# Mutating a nanobody against a Chromatiaceae polymerase nucleotidyl transferase domain-containing protein

Target sequence: MSATLSIDPQQRELLLTLLRQWLPGTAVWAYGSRVNGTARPNSDLDLVAFAPPTRRQLLPAAREALDESNLPFLVDLHGWDELPARFHDNIRSNYVVLQAVGPPELQRQ

Starting nanobody, numbered sequentially: QVQLQESGGGLVQAGGSLRLSCAASGNRLGNRIKGWYRQAPGKEREFVAAIASYGLTDYADSVKGRFTISRDNAKNTVYLQMNSLKPEDTAVYYCASVSGTYWGQGTQVTVSS

Co-folded model of the target and the binder:
């Protein structure tokens, strides 16, 4: 069972809409303070996207869309391969799934 | 506009210490994960250290135990404390967002034997 994500339902709906639009077919997880129970109202929302090389170019536009949104906190979006190795282990230990990977053929790695 | 500015580089004898600073400016760079990278002449740029807003850090094996990354959120600044410096640490050190989108101009660190 994944941890609980510390954001309001309205914020969650906006976030999910933006992720579907800008990162279609791409798995996205939340981690960090909003997942580990230490978030404050102004804490960043930390996201990781599992974007294969063919979709990595989507990340800058997705970041811009999140930055321009009405979310009241900064969203810190990274590709999995952009993150240092210790971050991978930390994230695997405590995360919330926001968007599942696309069709099975897009999951092959 | 987003800007990363490094400072603190210089010439130091082997065994010595330096502290690098990276001041971030811009409305969207605040608490993003930041890191230090370095590039020696004729070599590829390599990862040195990174720090998240919530405190998680990571280091390249070559610098573990000698370098410490830290941050001051009030000053929007990331630091790299470099101790027990070796000639092999000679490089231009860059502050960057971990996404690779934003890079500073670099600061030269030269470690003499």
């Amino acid at each position: 069972m994944s941890a609980t994500l510390s954001i309001d339902p309205q914020q969650r709906e906006l976030l999910l809409t933006l992720l579907r639009q800008w990162l279609p077919g791409t798995a996205v997880w939340a981690y960090g303070s909003r997942v580990n129970g230490t978030a404050r109202p102004n804490s960043d929302l930390d996201l990781v996207a599992f974007a294969p090389p063919t979709r990595r170019q989507l990340l800058p536009a997705a970041r811009e869309a999140l930055d321009e949104s009405n979310l009241p906190f900064l969203v810190d979006l990274h590709g999995w391969d952009e993150l240092p190795a210790r971050f991978h282990d930390n994230i695997r230990s405590n995360y919330v799934v926001l968007q599942a990977v696309g069709p099975p053929e897009l999951q092959r790695q | 506009q987003v800007q990363l500015q490094e400072s603190g580089g210089g010439l130091v004898q082997a065994g010595g210490s330096l502290r690098l600073s990276c001041a971030a400016s811009g409305n969207r760079l605040g608490n993003r994960i930041k890191g230090w990278y370095r590039q020696a002449p004729g070599k590829e740029r390599e990862f040195v250290a990174a720090i998240a807003s919530y405190g998680l850090t990571d280091y390249a094996d070559s610098v573990k135990g000698r370098f410490t990354i830290s941050r001051d959120n009030a000053k929007n600044t990331v630091y790299l404390q470099m101790n027990s410096l070796k000639p092999e640490d000679t490089a231009v050190y860059y502050c960057a967002s971990v996404s690779g989108t934003y890079w500073g101009q670099g600061t030269q660190v030269t470690v003499s034997s």

All structures and changes in binding described here are computed predictions, unconfirmed by measurement.

## 1. Y54→I + T57→Y

Does Y54→I + T57→Y impair binding of the starting nanobody?

Result: Yes, predicted binding is greatly impaired. In CDR2, binder Y54 rests against target Y31, G32 and D46, while the backbone of binder T57 hydrogen-bonds to target R86. The variant cannot be placed reliably, perhaps because isoleucine lacks the flat ring. The starting design remains the template, the best so far, on which each variant is built.

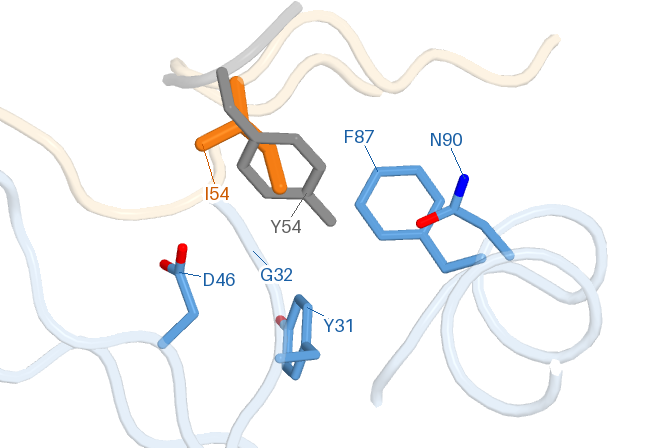
Y54→I near target Y31, G32 and D46, with the old side chain gray, the new one orange and target residues blue. The close-ups each come from a single predicted structure, whose polar contacts are dashed; a bond that most other predictions lack is treated as absent in the text.

## 2. I51→M + T57→I

With I51→M + T57→I, would the binder hold the target more firmly?

Result: No, far less firmly in the prediction, and the template stays. Binder I51 only grazes target F87, and binder T57 bonds through its backbone, so these contacts do not explain why no dependable complex emerges.

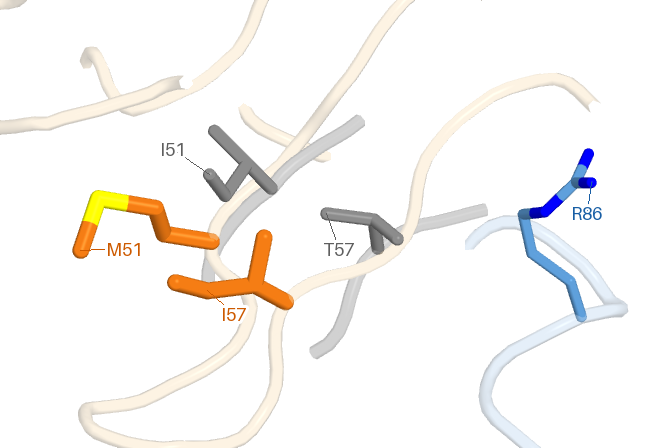
T57→I and I51→M, shown with target R86.

## 3. I33→F + A52→Y

After I33→F + A52→Y, does the binder attach better?

Result: No, it is predicted to attach far less well. Binder I33 and A52 both lie against target F87, with the isoleucine also meeting target H78. Larger aromatic side chains may crowd this patch, though the variant's placement is uncertain. Neither mutation is kept.

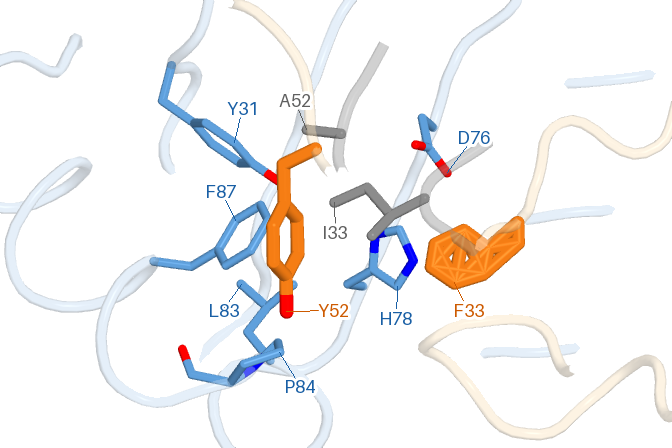
I33→F and A52→Y laid onto the template's pose, near target H78 and F87.

## 4. N31→T + T57→S

Is the N31→T + T57→S variant expected to keep, gain or lose binding?

Result: It is expected to keep about the same binding. Binder T31 adds a hydrogen bond to target D44, and binder S57 preserves the backbone bond to target R86. Elsewhere, binder R28 gains a salt bridge to target D67, while binder Y54 loses contact with target D46. These shifts may cancel out. The template is unchanged.

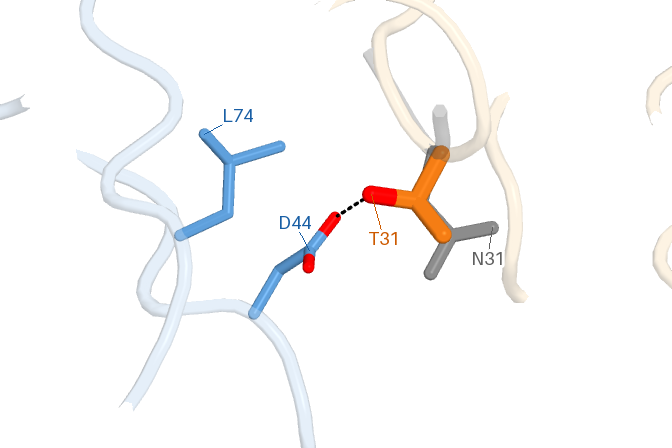
N31→T beside target D44 and L74.

## 5. Y54→S + D58→Y

Is it true that Y54→S + D58→Y binds more poorly than the template?

Result: Yes, far more poorly by prediction, and it is set aside. Binder D58 hydrogen-bonds to the backbone of target A85 and R86 at the start of a helix, a setting that generally suits a carboxylate. Losing this group, the ring at binder position 54, or both could explain why no convincing fit appears.

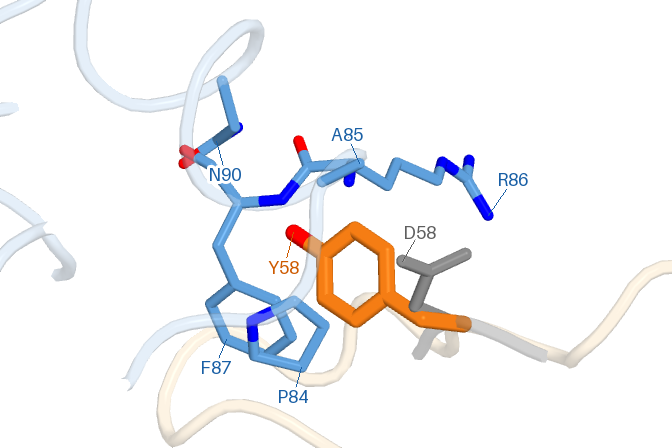
D58→Y laid onto the template's pose, near target P84, A85 and R86.

## 6. Y54→R + L56→G

Does Y54→R + L56→G impair binding?

Result: Yes, computed binding falls sharply, and the template stands. Binder L56 nestles against target R86, F87 and N90. Glycine removes that nonpolar side chain, while arginine replaces the binder's Y54 ring with a flexible charged group. Either loss may matter, but the new contacts cannot be trusted.

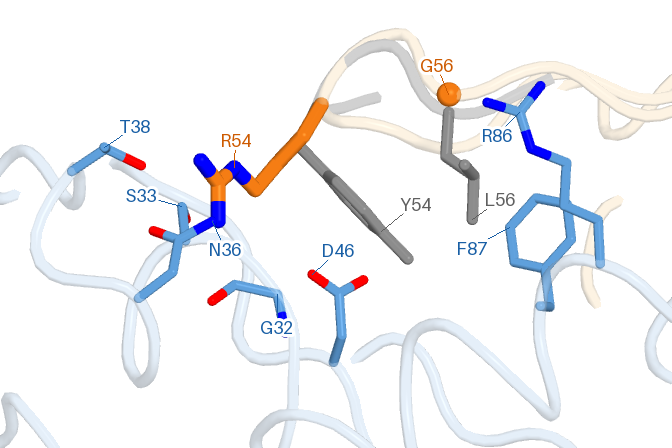
Y54→R and L56→G laid onto the template's pose, near target G32, D46, R86 and F87.

## 7. A52→V + V98→H

Would A52→V + V98→H give a firmer hold?

Result: No, the modelled hold is much weaker, with no well-defined complex. Binder A52 touches target F87, and binder V98, in CDR3, meets target H78 and L83. Valine may be too bulky at the first site, or histidine too polar at the second. Both are dropped.

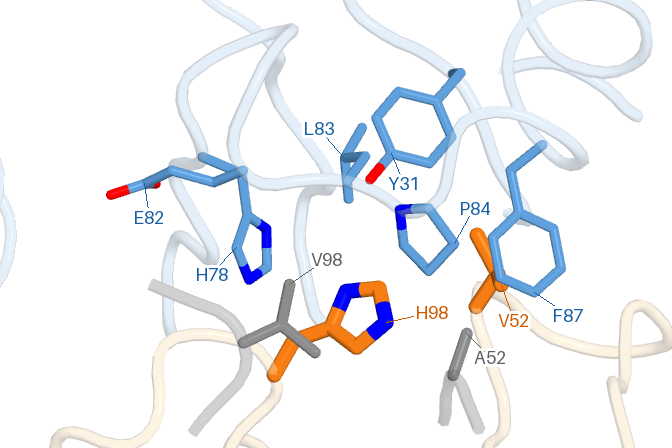
V98→H and A52→V with target H78, L83 and F87.

## 8. R32→W + A50→L

Could you say whether the binder attaches better after R32→W + A50→L?

Result: No, predicted attachment is far worse, so the template remains. Binder R32 forms salt bridges with target D67 and D76 and hydrogen-bonds to the backbone of target V75. Tryptophan cannot supply that charge, a plausible reason the variant finds no reliable position. Enlarging binder A50 near target P84 and F87 may also contribute.

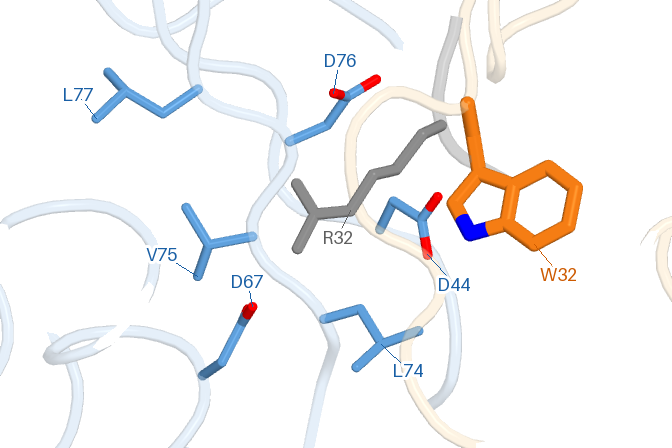
R32→W with target D67, V75 and D76.

## 9. N31→T + Y54→F

Should we expect N31→T + Y54→F to keep, gain or lose binding?

Result: It is predicted to gain binding. Binder T31 again hydrogen-bonds to target D44, and binder F54 retains the packing against target Y31, G32 and D46. Since N31→T brought no net gain in variant 4, removing the tyrosine hydroxyl may be what helps, although neither mutation is tested alone. This variant becomes the template.

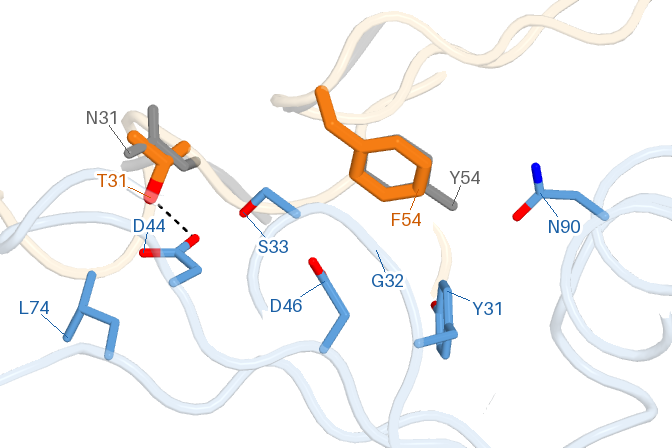
Y54→F and N31→T with target Y31, G32, D44 and D46.

## 10. T31→R + I33→A + S99→T

Does T31→R + I33→A + S99→T bind more poorly than the template?

Result: No, it is predicted to bind more strongly. Binder R31 forms a salt bridge with target D44 and hydrogen-bonds to the backbone of target N42. Binder A33 gives up packing against target H78 and F87 but keeps its backbone bond to target D76. Binder T99 now leans on target R63, and the unchanged binder S53 gains contact with target D44 and a hydrogen bond to target D46.

A long, positive side chain plausibly suits this acidic loop, but the mutations' effects cannot be separated. All three enter the template.

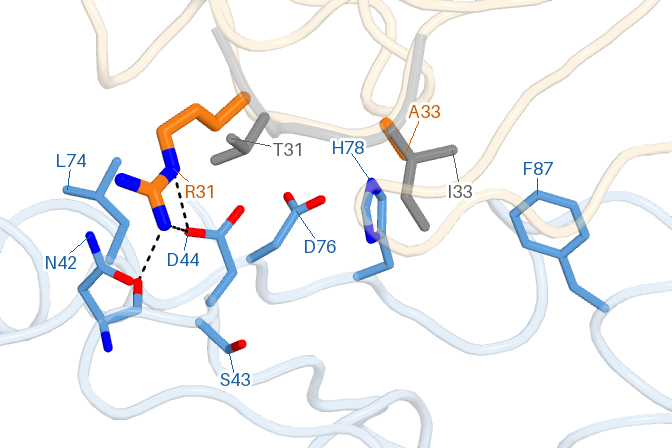
T31→R and I33→A with target N42, D44, D76 and H78.

## 11. I51→L + L56→G + D58→F

Is binding impaired by I51→L + L56→G + D58→F?

Result: Yes, severely, according to the prediction, and none is kept. No credible complex forms. Likely costs are the packing of binder L56 against target F87 and N90, and the hydrogen bonds from binder D58 to target A85 and R86, which a phenyl ring cannot make.

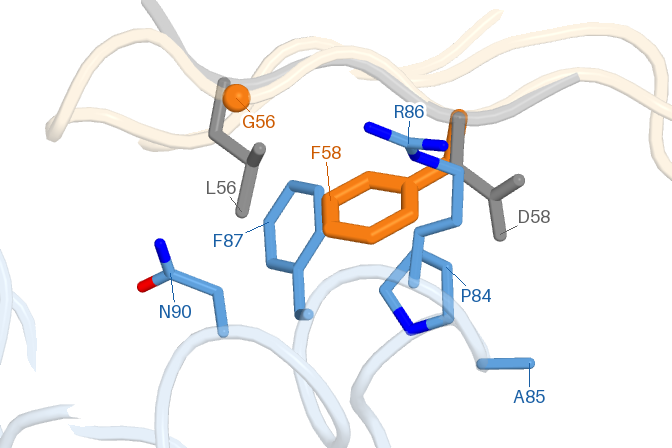
D58→F and L56→G laid onto the template's pose, near target A85, R86, F87 and N90.

## 12. S53→G + L56→F

With S53→G + L56→F, would the binder grip more firmly?

Result: No, its computed grip is far weaker and its position unclear. Glycine removes the hydroxyl of binder S53, a residue that hydrogen-bonds to target D46. Phenylalanine keeps binder position 56 nonpolar but may fit poorly against target F87 and N90. The template stays.

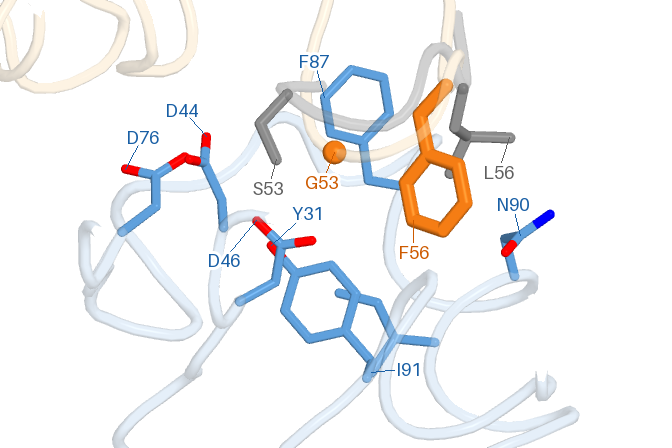
L56→F and S53→G with target D44, D46, F87 and N90.

## 13. R28→K + A33→E + D58→N

Does the binder attach better after R28→K + A33→E + D58→N?

Result: No, it is expected to attach far less well, and the variant is discarded. In the template, binder R28 pairs with target E68 and binder A33 bonds to target D76. A glutamate near that aspartate may be repelled, and neutral binder N58 may suit the target's helix start less well. With no trustworthy structure, the cause stays open.

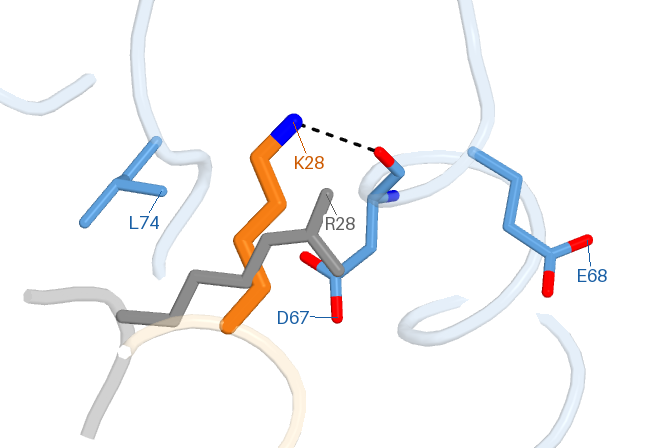
R28→K with target D67, E68 and L74.

## 14. R28→K + V98→L

Is R28→K + V98→L likely to keep, gain or lose binding?

Result: A gain is predicted. Binder K28 still touches target D67 and L74, but loses arginine's salt bridge to target E68 and hydrogen bond to the target D67 backbone. Binder L98 only brushes target H78, L83 and their neighbours. These thinner contacts do not explain the gain. Both mutations join the template, which suggests that lysine alone was not the trouble in variant 13.

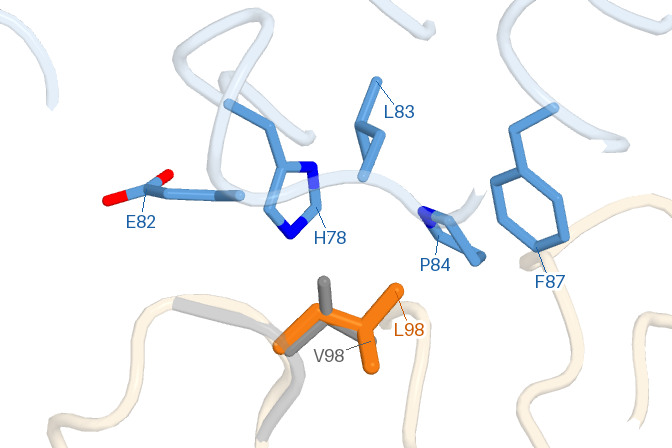
V98→L among target H78, E82, L83, P84 and F87.

## 15. K28→W + I51→V + L56→T

Is it true that K28→W + I51→V + L56→T binds more poorly than the template?

Result: Yes, predicted binding is far poorer, with no settled arrangement. Tryptophan removes a positive charge beside target D67, and the shorter, polar threonine may cover target F87 less well than leucine. Binder I51 hardly reaches the target but could support CDR2. The template is retained.

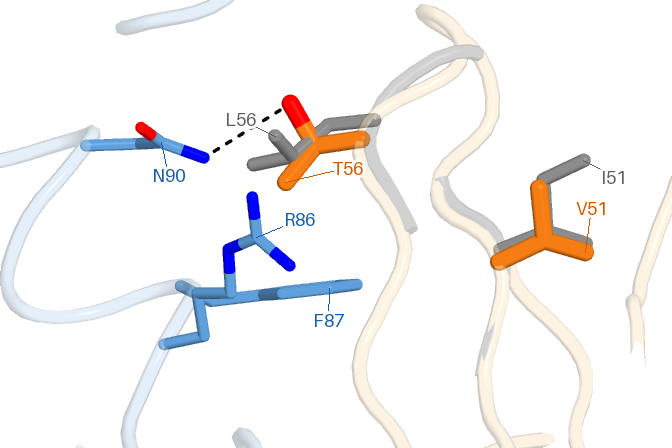
L56→T and I51→V with target R86, F87 and N90.

## 16. R32→N + L56→I + T99→Y

Does R32→N + L56→I + T99→Y impair binding?

Result: Yes, modelled binding drops steeply, and the template stands. Asparagine cannot keep binder R32's salt bridge to target D67, isoleucine changes the shape facing target F87, and tyrosine may crowd target R63. Any of these could explain why the variant cannot be placed with confidence.

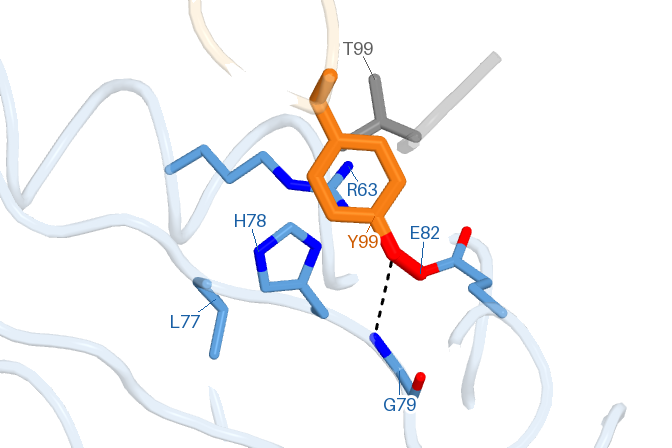
T99→Y with target R63, H78 and E82.

## The overall best design

Variant 14 is the best, with predicted binding far better than the start and a confidently modelled interface. It carries R28→K + N31→R + I33→A + Y54→F + V98→L + S99→T.

Final sequence: QVQLQESGGGLVQAGGSLRLSCAASGNKLGRRAKGWYRQAPGKEREFVAAIASFGLTDYADSVKGRFTISRDNAKNTVYLQMNSLKPEDTAVYYCASLTGTYWGQGTQVTVSS

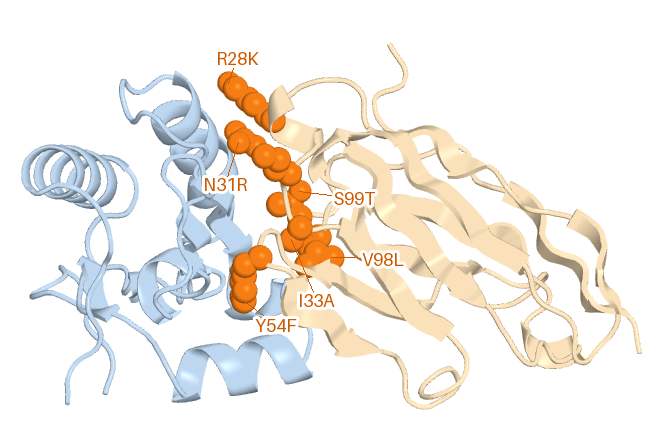
The final complex, with the target pale blue, the binder pale orange and side chains that differ from the start as orange spheres.

## What this target wants from a binder

Every variant combines mutations, so preferences at single positions are inferences. In the binder's CDR1, the predictions favor positive side chains facing acidic ones: R31 at target D44, and R32 and K28 at target D67. Alanine suffices at binder position 33, whose backbone bonds to target D76.

In the binder's CDR2, they favor the small, polar S53 at target D46, an aromatic F54 against target Y31 and G32, leucine at 56 against target F87, and aspartate at 58 for the backbone of target A85 and R86. In CDR3, the best design has a nonpolar L98 and a compact T99, the latter against target R63.

The predictions argue against replacing binder R32, L56, D58 or even the barely contacting I51, and against losing the ring at 54. They also disfavor variants that enlarge binder A50 or A52, or put an aromatic or acidic side chain at 33.